# Fitting a helical minibinder to a SUKH-3 immunity protein

How can a small helical protein cover a surface where greasy side chains lie among charges and exposed backbone? It has to bury the former while compensating the latter for any water they lose. That was the problem posed by our target, the SUKH-3 immunity protein of a toxin-antitoxin system from Eubacteriales.

The target sequence: MNDITLKRLEESGWFLDRKINIKEIKEIYEQRGFVLIDIVQRFLENYGMLEFKFPKKGSPFNTIETVSFNPFSALGNNIRKEFFNKILEEFPEVQEIEENEFYPIGEIARGNMILLMTNEGKFFSYTDGCLVKNGENISDMLDCVVGEIYLPFIYD

The starting 92-residue minibinder: MKTAFEIFQERFNELNAEYRGKSREADRLLALLFFLQAWAYALDAFAEGSLPKEDLIGFIEETLEFIRRRFKPGFLRLVREKLEALLAAAKA

Predicted starting complex, target first:
């Protein structure tokens, strides 16, 4: 993990052994048809409900970027498990994606994209006909969306 | 003398030139990231009152027109809808 990523992470209130109560988070996932698996549960216990605000890299006006690991905002009023099963139908050119379960764990790009964790522990984001791969693991995802160390891969 | 849209367009052209010829995916990634920045700028300007109303309306209209000319209707649909909603609010 890059130093700027770690700095932003610690500034948000994160620390190595952080563990929050996720009872209400578990309840909304269940109400929306998800079965919360261990790797997603551990992610949410350690990183859940963190928020990040920083000047967007490359912005000509230093616009503030916002990232959050908030499942309530990611699910919104009406998203259910079956919503994300359609991603593969919308993007047949992305059939190399081995993941078949997507868990909305947050929002990136100032609320414009839903951040997803898969059953294999990989990270994607989705909006409006775009699927983006943000990382193979937590460290790479954080370097991508919080540290802005590299551009993600985009499926169209 | 440059408008906000001219500044954004120059920045987009700089980034696009850097990635020219690399892949179609690079062009789409740049457009996504760039127009999320355009929306964020317009939203902040609207909320803070930091631009004259006419200048904000002009920025949003030029941005939407650029997207429409450059990209297929299915690409960035949600961002276009957000810009259109903001345009309506700014005109009210």
């Amino acid at each position: 993990m890059n130093d700027i990523t770690l700095k932003r992470l610690e500034e948000s209130g994160w620390f190595l052994d952080r563990k929050i109560n996720i009872k209400e988070i578990k309840e909304i996932y269940e109400q929306r048809g998800f079965v919360l698996i261990d790797i997603v549960q551990r992610f949410l216990e350690n990183y859940g409900m963190l928020e990040f605000k920083f000047p967007k890299k490359g912005s000509p006006f230093n616009t503030i970027e916002t990232v959050s690991f908030n499942p309530f905002s990611a699910l919104g009023n009406n998203i259910r498990k079956e919503f994300f099963n359609k991603i593969l139908e919308e993007f047949p050119e992305v059939q190399e994606i081995e993941e078949n379960e997507f868990y909305p764990i947050g929002e990136i790009a100032r609320g414009n994209m839903i951040l997803l964790m898969t059953n294999e522990g990989k990270f994607f984001s989705y909006t409006d006909g775009c699927l983006v791969k943000n990382g193979e693991n937590i460290s790479d995802m954080l370097d991508c969306v919080v540290g802005e160390i590299y551009l993600p891969f985009i499926y169209d | 003398m440059k408008t906000a849209f001219e500044i954004f367009q120059e920045r987009f052209n700089e980034l696009n030139a850097e990635y020219r010829g690399k892949s179609r995916e690079a062009d789409r990634l740049l457009a996504l990231l760039f127009f999320l920045q355009a929306w964020a700028y317009a939203l902040d300007a609207f909320a803070e009152g930091s631009l004259p109303k006419e200048d904000l309306i002009g920025f949003i209209e030029e941005t939407l027109e650029f997207i429409r000319r450059r990209f297929k209707p299915g690409f960035l649909r949600l961002v276009r809808e957000k810009l259109e909603a903001l345009l309506a609010a700014a005109k009210a």

All structures and binding effects here were computed, so take them as plausible estimates rather than measurements. Each candidate made replacements in the best design so far and was compared with it.

## 1. F8E+G74N

In the binder's first helix, Phe8 rested against the target's Pro60 and Phe61, while Gly74, in a binder loop, grazed target Asp128. The calculation strongly disfavored this candidate and gave no reliable complex. A charge probably suited those nonpolar rings poorly, though either replacement could have been responsible.

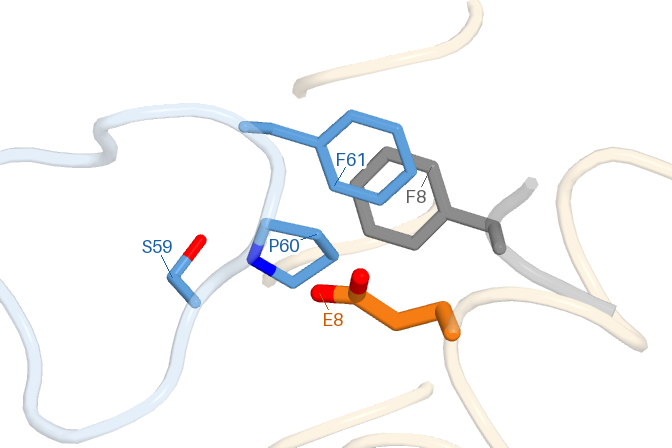
F8E beside target Ser59, Pro60 and Phe61, with the old side chain gray, the new one orange and target residues blue. Only one of the repeated predictions is pictured each time, with dashes for its possible hydrogen bonds; the text goes by what most predictions agree on, which may be fewer bonds.

## 2. W39L

Trp39, in the binder's second helix, lay against target Arg110 and Asn112. With leucine there, the design was predicted to bind far worse. No dependable pose emerged, leaving it unclear whether losing the ring or introducing leucine was the trouble.

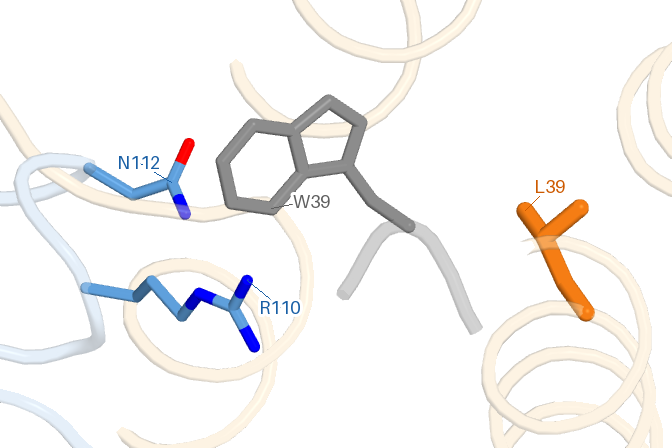
W39L laid onto the earlier pose, with target Arg110 and Asn112.

## 3. Y41A

On the same helix, Tyr41 met the target's Phe61. Trimming it to alanine was heavily disfavored, and the binder could not be placed with confidence. Presumably a methyl group could not replace the contact between two aromatic rings.

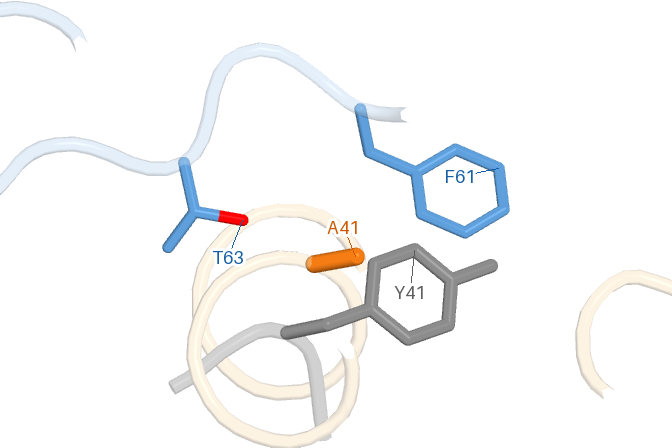
Y41A superimposed on the earlier pose, near target Phe61 and Thr63.

## 4. R11I

Arg11, in the binder's first helix, hydrogen-bonded to the backbone of target Gly58. Predicted binding was much worse with isoleucine, and the arrangement was uncertain. A short, branched hydrocarbon may have lacked the reach and polarity suited to this target loop.

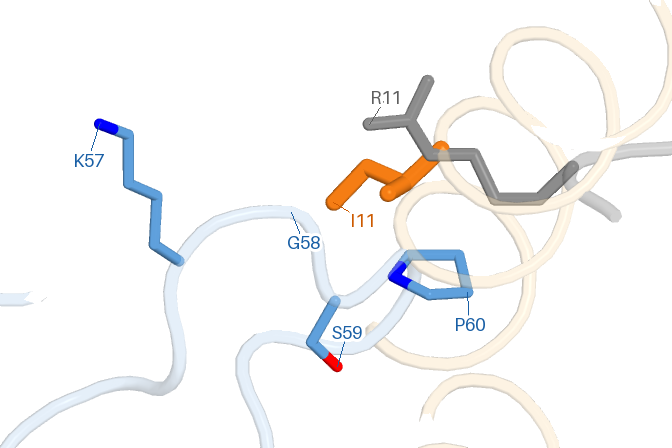
R11I laid onto the earlier pose, beside target Lys57 through Pro60.

## 5. L78G

Leu78, in the binder's fourth helix, only brushed target Asn112 and Thr127. The calculation favored glycine, and L78G was carried forward. Gly78 lightly touched target Asp128, while binder Gln37 lost its hydrogen bond to target Ser59. These contacts did not explain the gain, though removing bulk may have let the backbone approach more closely.

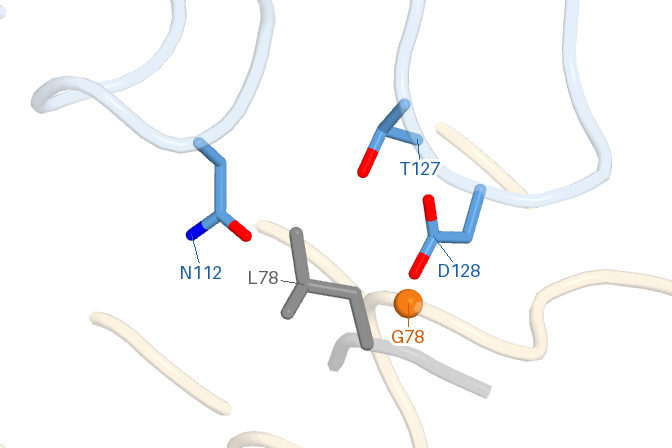
L78G with target Asn112, Thr127 and Asp128.

## 6. A40E

The binder's Ala40, in the second helix, sat against target Arg110. Glutamate there was predicted to bind far worse. It kept that contact and added a salt bridge to the arginine, but the binder adopted a different pose. Perhaps the original arrangement had no room for a longer side chain, even one of complementary charge.

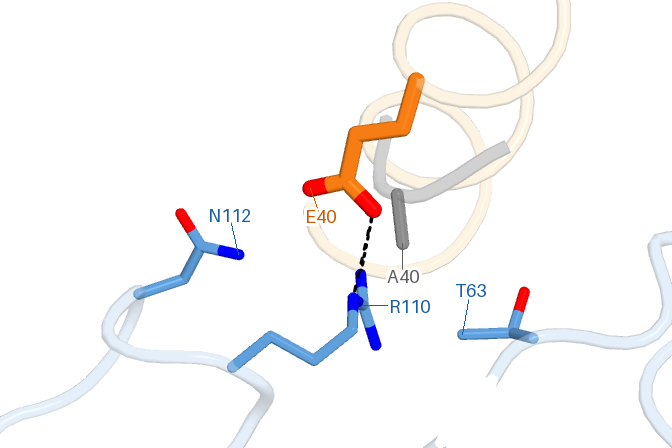
A40E among target Thr63, Arg110 and Asn112.

## 7. I7E+G74T

Ile7, in the binder's first helix, touched target Pro60 and Phe61, and the binder's Gly74 just reached target Gly129. The pair was strongly disfavored by the calculation, with no trustworthy pose. Either a charge beside the rings or a branched residue in the loop could have been the cause.

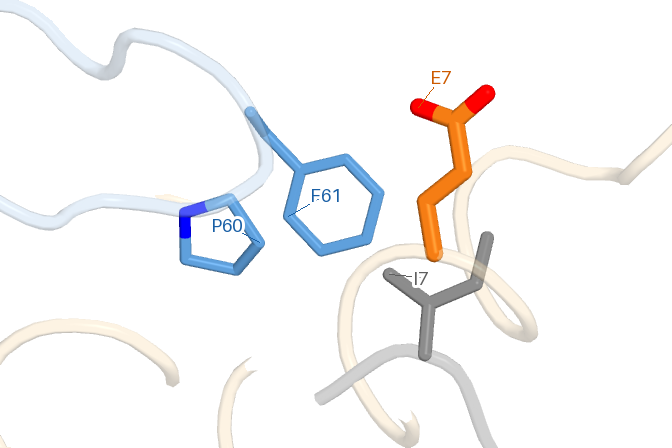
I7E overlaid on the earlier pose, with target Pro60 and Phe61.

## 8. F75Q

Next along that binder loop, Phe75 leaned on Cys130 in a target strand. The glutamine candidate was predicted to bind far better and became the best design so far. Gln75 still met that cysteine, and now both touched target Gly129 and hydrogen-bonded to its backbone. Elsewhere, binder Leu36, Gln37 and Phe71 gained contacts with target Met113, Ser59 and Cys130, respectively. An amide can satisfy exposed backbone as a phenyl ring cannot, which likely helped the wider interface settle.

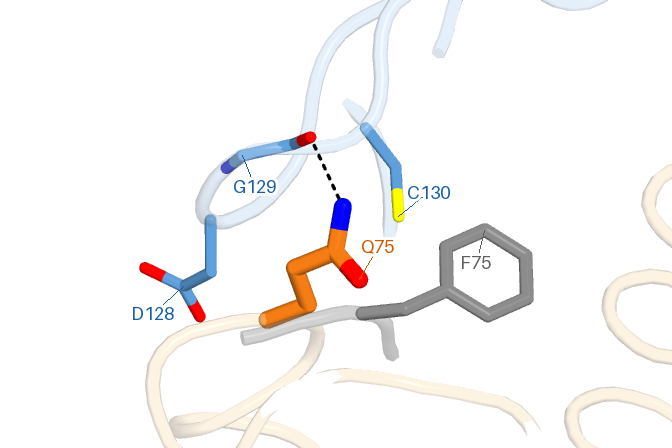
F75Q with target Asp128, Gly129 and Cys130, the old binder laid onto the new pose.

## 9. A40W+G78R

Binder Ala40 still adjoined target Arg110, and the backbone of binder Gly78 now hydrogen-bonded to target Asp128. Enlarging both was heavily disfavored, and no convincing complex formed in the calculation. Crowding would fit the earlier results at both positions, but their contributions could not be separated.

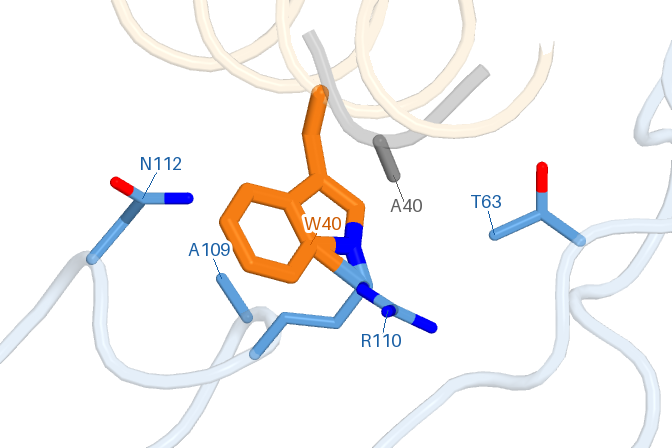
A40W beside target Thr63, Ala109, Arg110 and Asn112.

## 10. L36Y+L76Y

Leu36, in the binder's second helix, contacted target Asn112 and Met113. In the binder loop, Leu76 touched target Cys130 and shared a backbone-to-backbone hydrogen bond with target Asp128. Two tyrosines made predicted binding much worse. Both kept those contacts, with Tyr36 also reaching target Ala109. However, binder Gln37 shifted from target Ser59 to Thr63, and binder Leu29 and Phe71 lost target Pro152 and Cys130, respectively. One or both rings may have nudged the surfaces out of register.

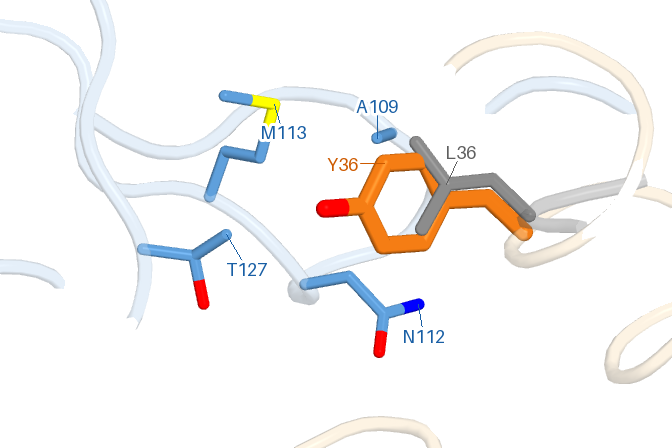
L36Y among target Ala109, Asn112, Met113 and Thr127.

## 11. R11K

Here lysine replaced the binder's Arg11, which donated a hydrogen bond to the backbone of target Gly58. Predicted binding was about the same, so arginine stayed. Lys11 rested against that glycine without the bond. Taken with the isoleucine result, this suggested that length, flexibility or positive charge mattered more than the bond itself.

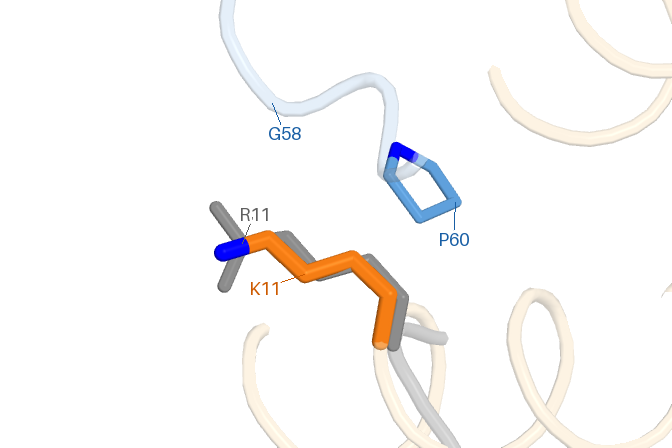
R11K near target Gly58 and Pro60.

## 12. R77V

Arg77, in the binder's fourth helix, used its backbone to hydrogen-bond to target Asp128. The calculation strongly disfavored valine. That bond survived, but binder Arg28, Gln75 and Val79 lost their respective contacts with target Ile154, Cys130 and Asn112. Valine's branching may have disturbed the helix, or the positive charge may have been useful near the aspartate.

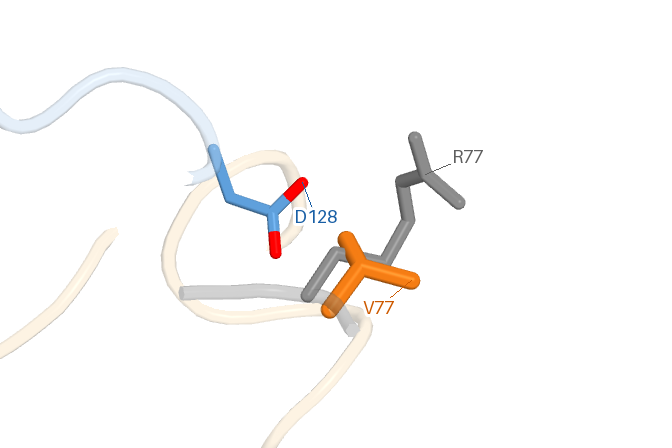
R77V beside target Asp128.

## 13. G74L

This time the binder's Gly74, in marginal contact with target Asp128, was replaced alone. The candidate was predicted to bind far worse and had no reliable pose. So faint a contact hardly explained that; more likely, the loop needed glycine's small size or backbone freedom.

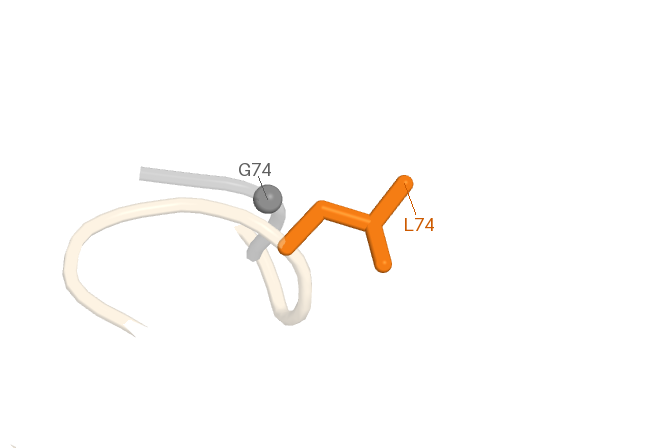
G74L, with no target residue close enough to be drawn.

## 14. F8I

Isoleucine took the place of binder Phe8, which lay against target Pro60 and Phe61. The calculation disfavored it by a wide margin and left the docking unresolved. Hydrophobicity alone was apparently insufficient, and these rings may have needed a broad, flat partner.

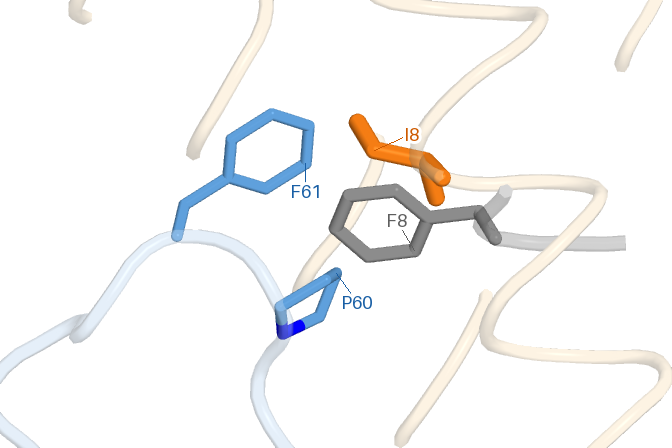
F8I with target Pro60 and Phe61.

## 15. Q37N

Gln37, in the binder's second helix, touched target Lys56 and Ser59. Shortening it left predicted binding essentially unchanged, and glutamine was retained. Asn37 kept only the lysine contact, and binder Leu36 lost target Met113, suggesting that neither missing contact was decisive.

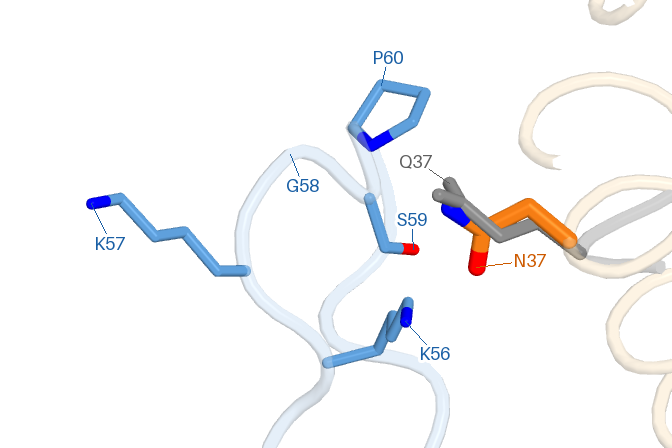
Q37N alongside target Lys56 through Pro60.

## 16. Y19E+W39T

Tyr19, in the binder's first helix, met target Leu151, while binder Trp39 covered target Arg110 and Asn112. The pair was favored by the calculation, and both replacements were kept. Glu19 still touched the leucine, whereas Thr39 made no persistent target contact. These contacts did not account for the gain, and neither replacement could take sole credit. Despite the W39L result, tryptophan was evidently dispensable in this setting.

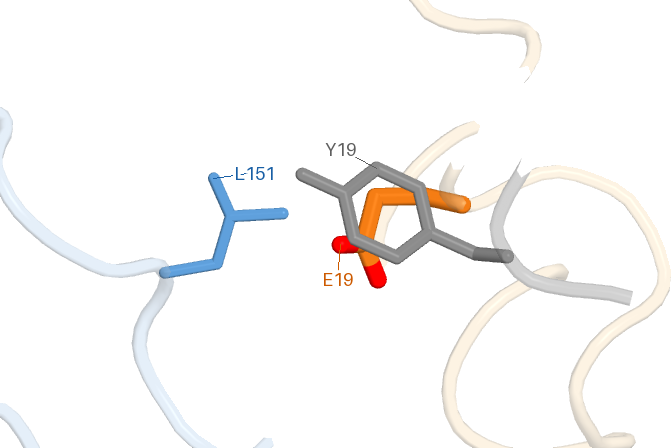
Y19E beside target Leu151.

## 17. E19W

The binder's new Glu19, resting on target Leu151, was exchanged for tryptophan. This candidate was predicted to bind much worse, with no credible pose. Since tyrosine and glutamate had both been accommodated, the larger indole may have been too bulky.

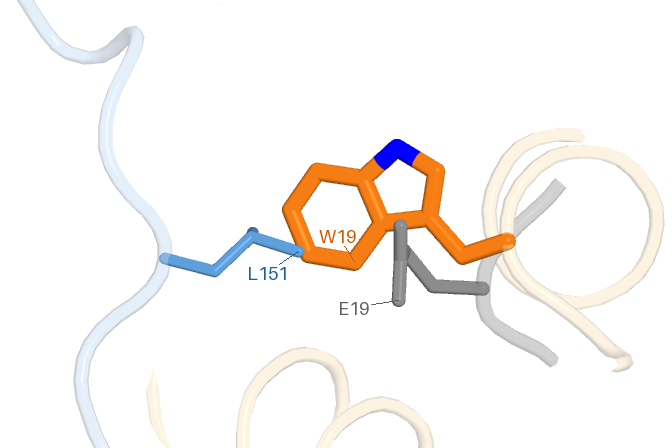
E19W beside target Leu151.

## What this target wants from a binder

The best design overall was candidate 16, carrying Y19E+W39T+F75Q+L78G. It had a confidently modelled interface and was predicted to bind far better than the start.

Its sequence: MKTAFEIFQERFNELNAEERGKSREADRLLALLFFLQATAYALDAFAEGSLPKEDLIGFIEETLEFIRRRFKPGQLRGVREKLEALLAAAKA

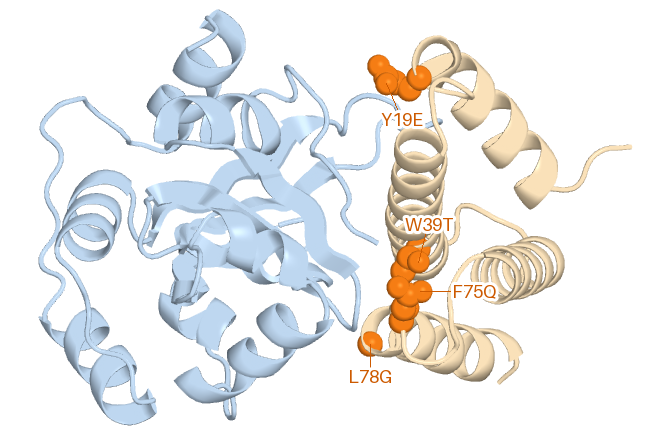
The whole final complex, with the target pale blue, the binder pale orange and side chains that differ from the start as orange spheres.

At the target's Pro60 and Phe61, the predictions favored aromatic rings at binder positions 8 and 41, with a long, positive side chain at 11. Along target Asp128 to Cys130, they favored glutamine at binder position 75, glycine at 74 and 78, and arginine over valine at 77. Here the backbone of binder residues 76 to 78 supplied hydrogen bonds to the aspartate.

Binder Leu29 and Leu32 covered nonpolar target residues around Ile154, while binder Arg28 and Asp44 formed salt bridges with target Asp156 and Arg110, although these positions were never varied. The predictions also favored keeping binder Ala40 small, retaining the Leu36 and Leu76 pair, and combining Glu19 with Thr39. Either amide served at 37.

The predictions argued against extra bulk at binder positions 40 and 74, tryptophan at 19, isoleucine at 8 or 11, leucine at 39 and, less certainly, acids facing the target's Pro60 and Phe61. Overall, they favored close fit and satisfied backbone groups over simply adding larger side chains or another salt bridge.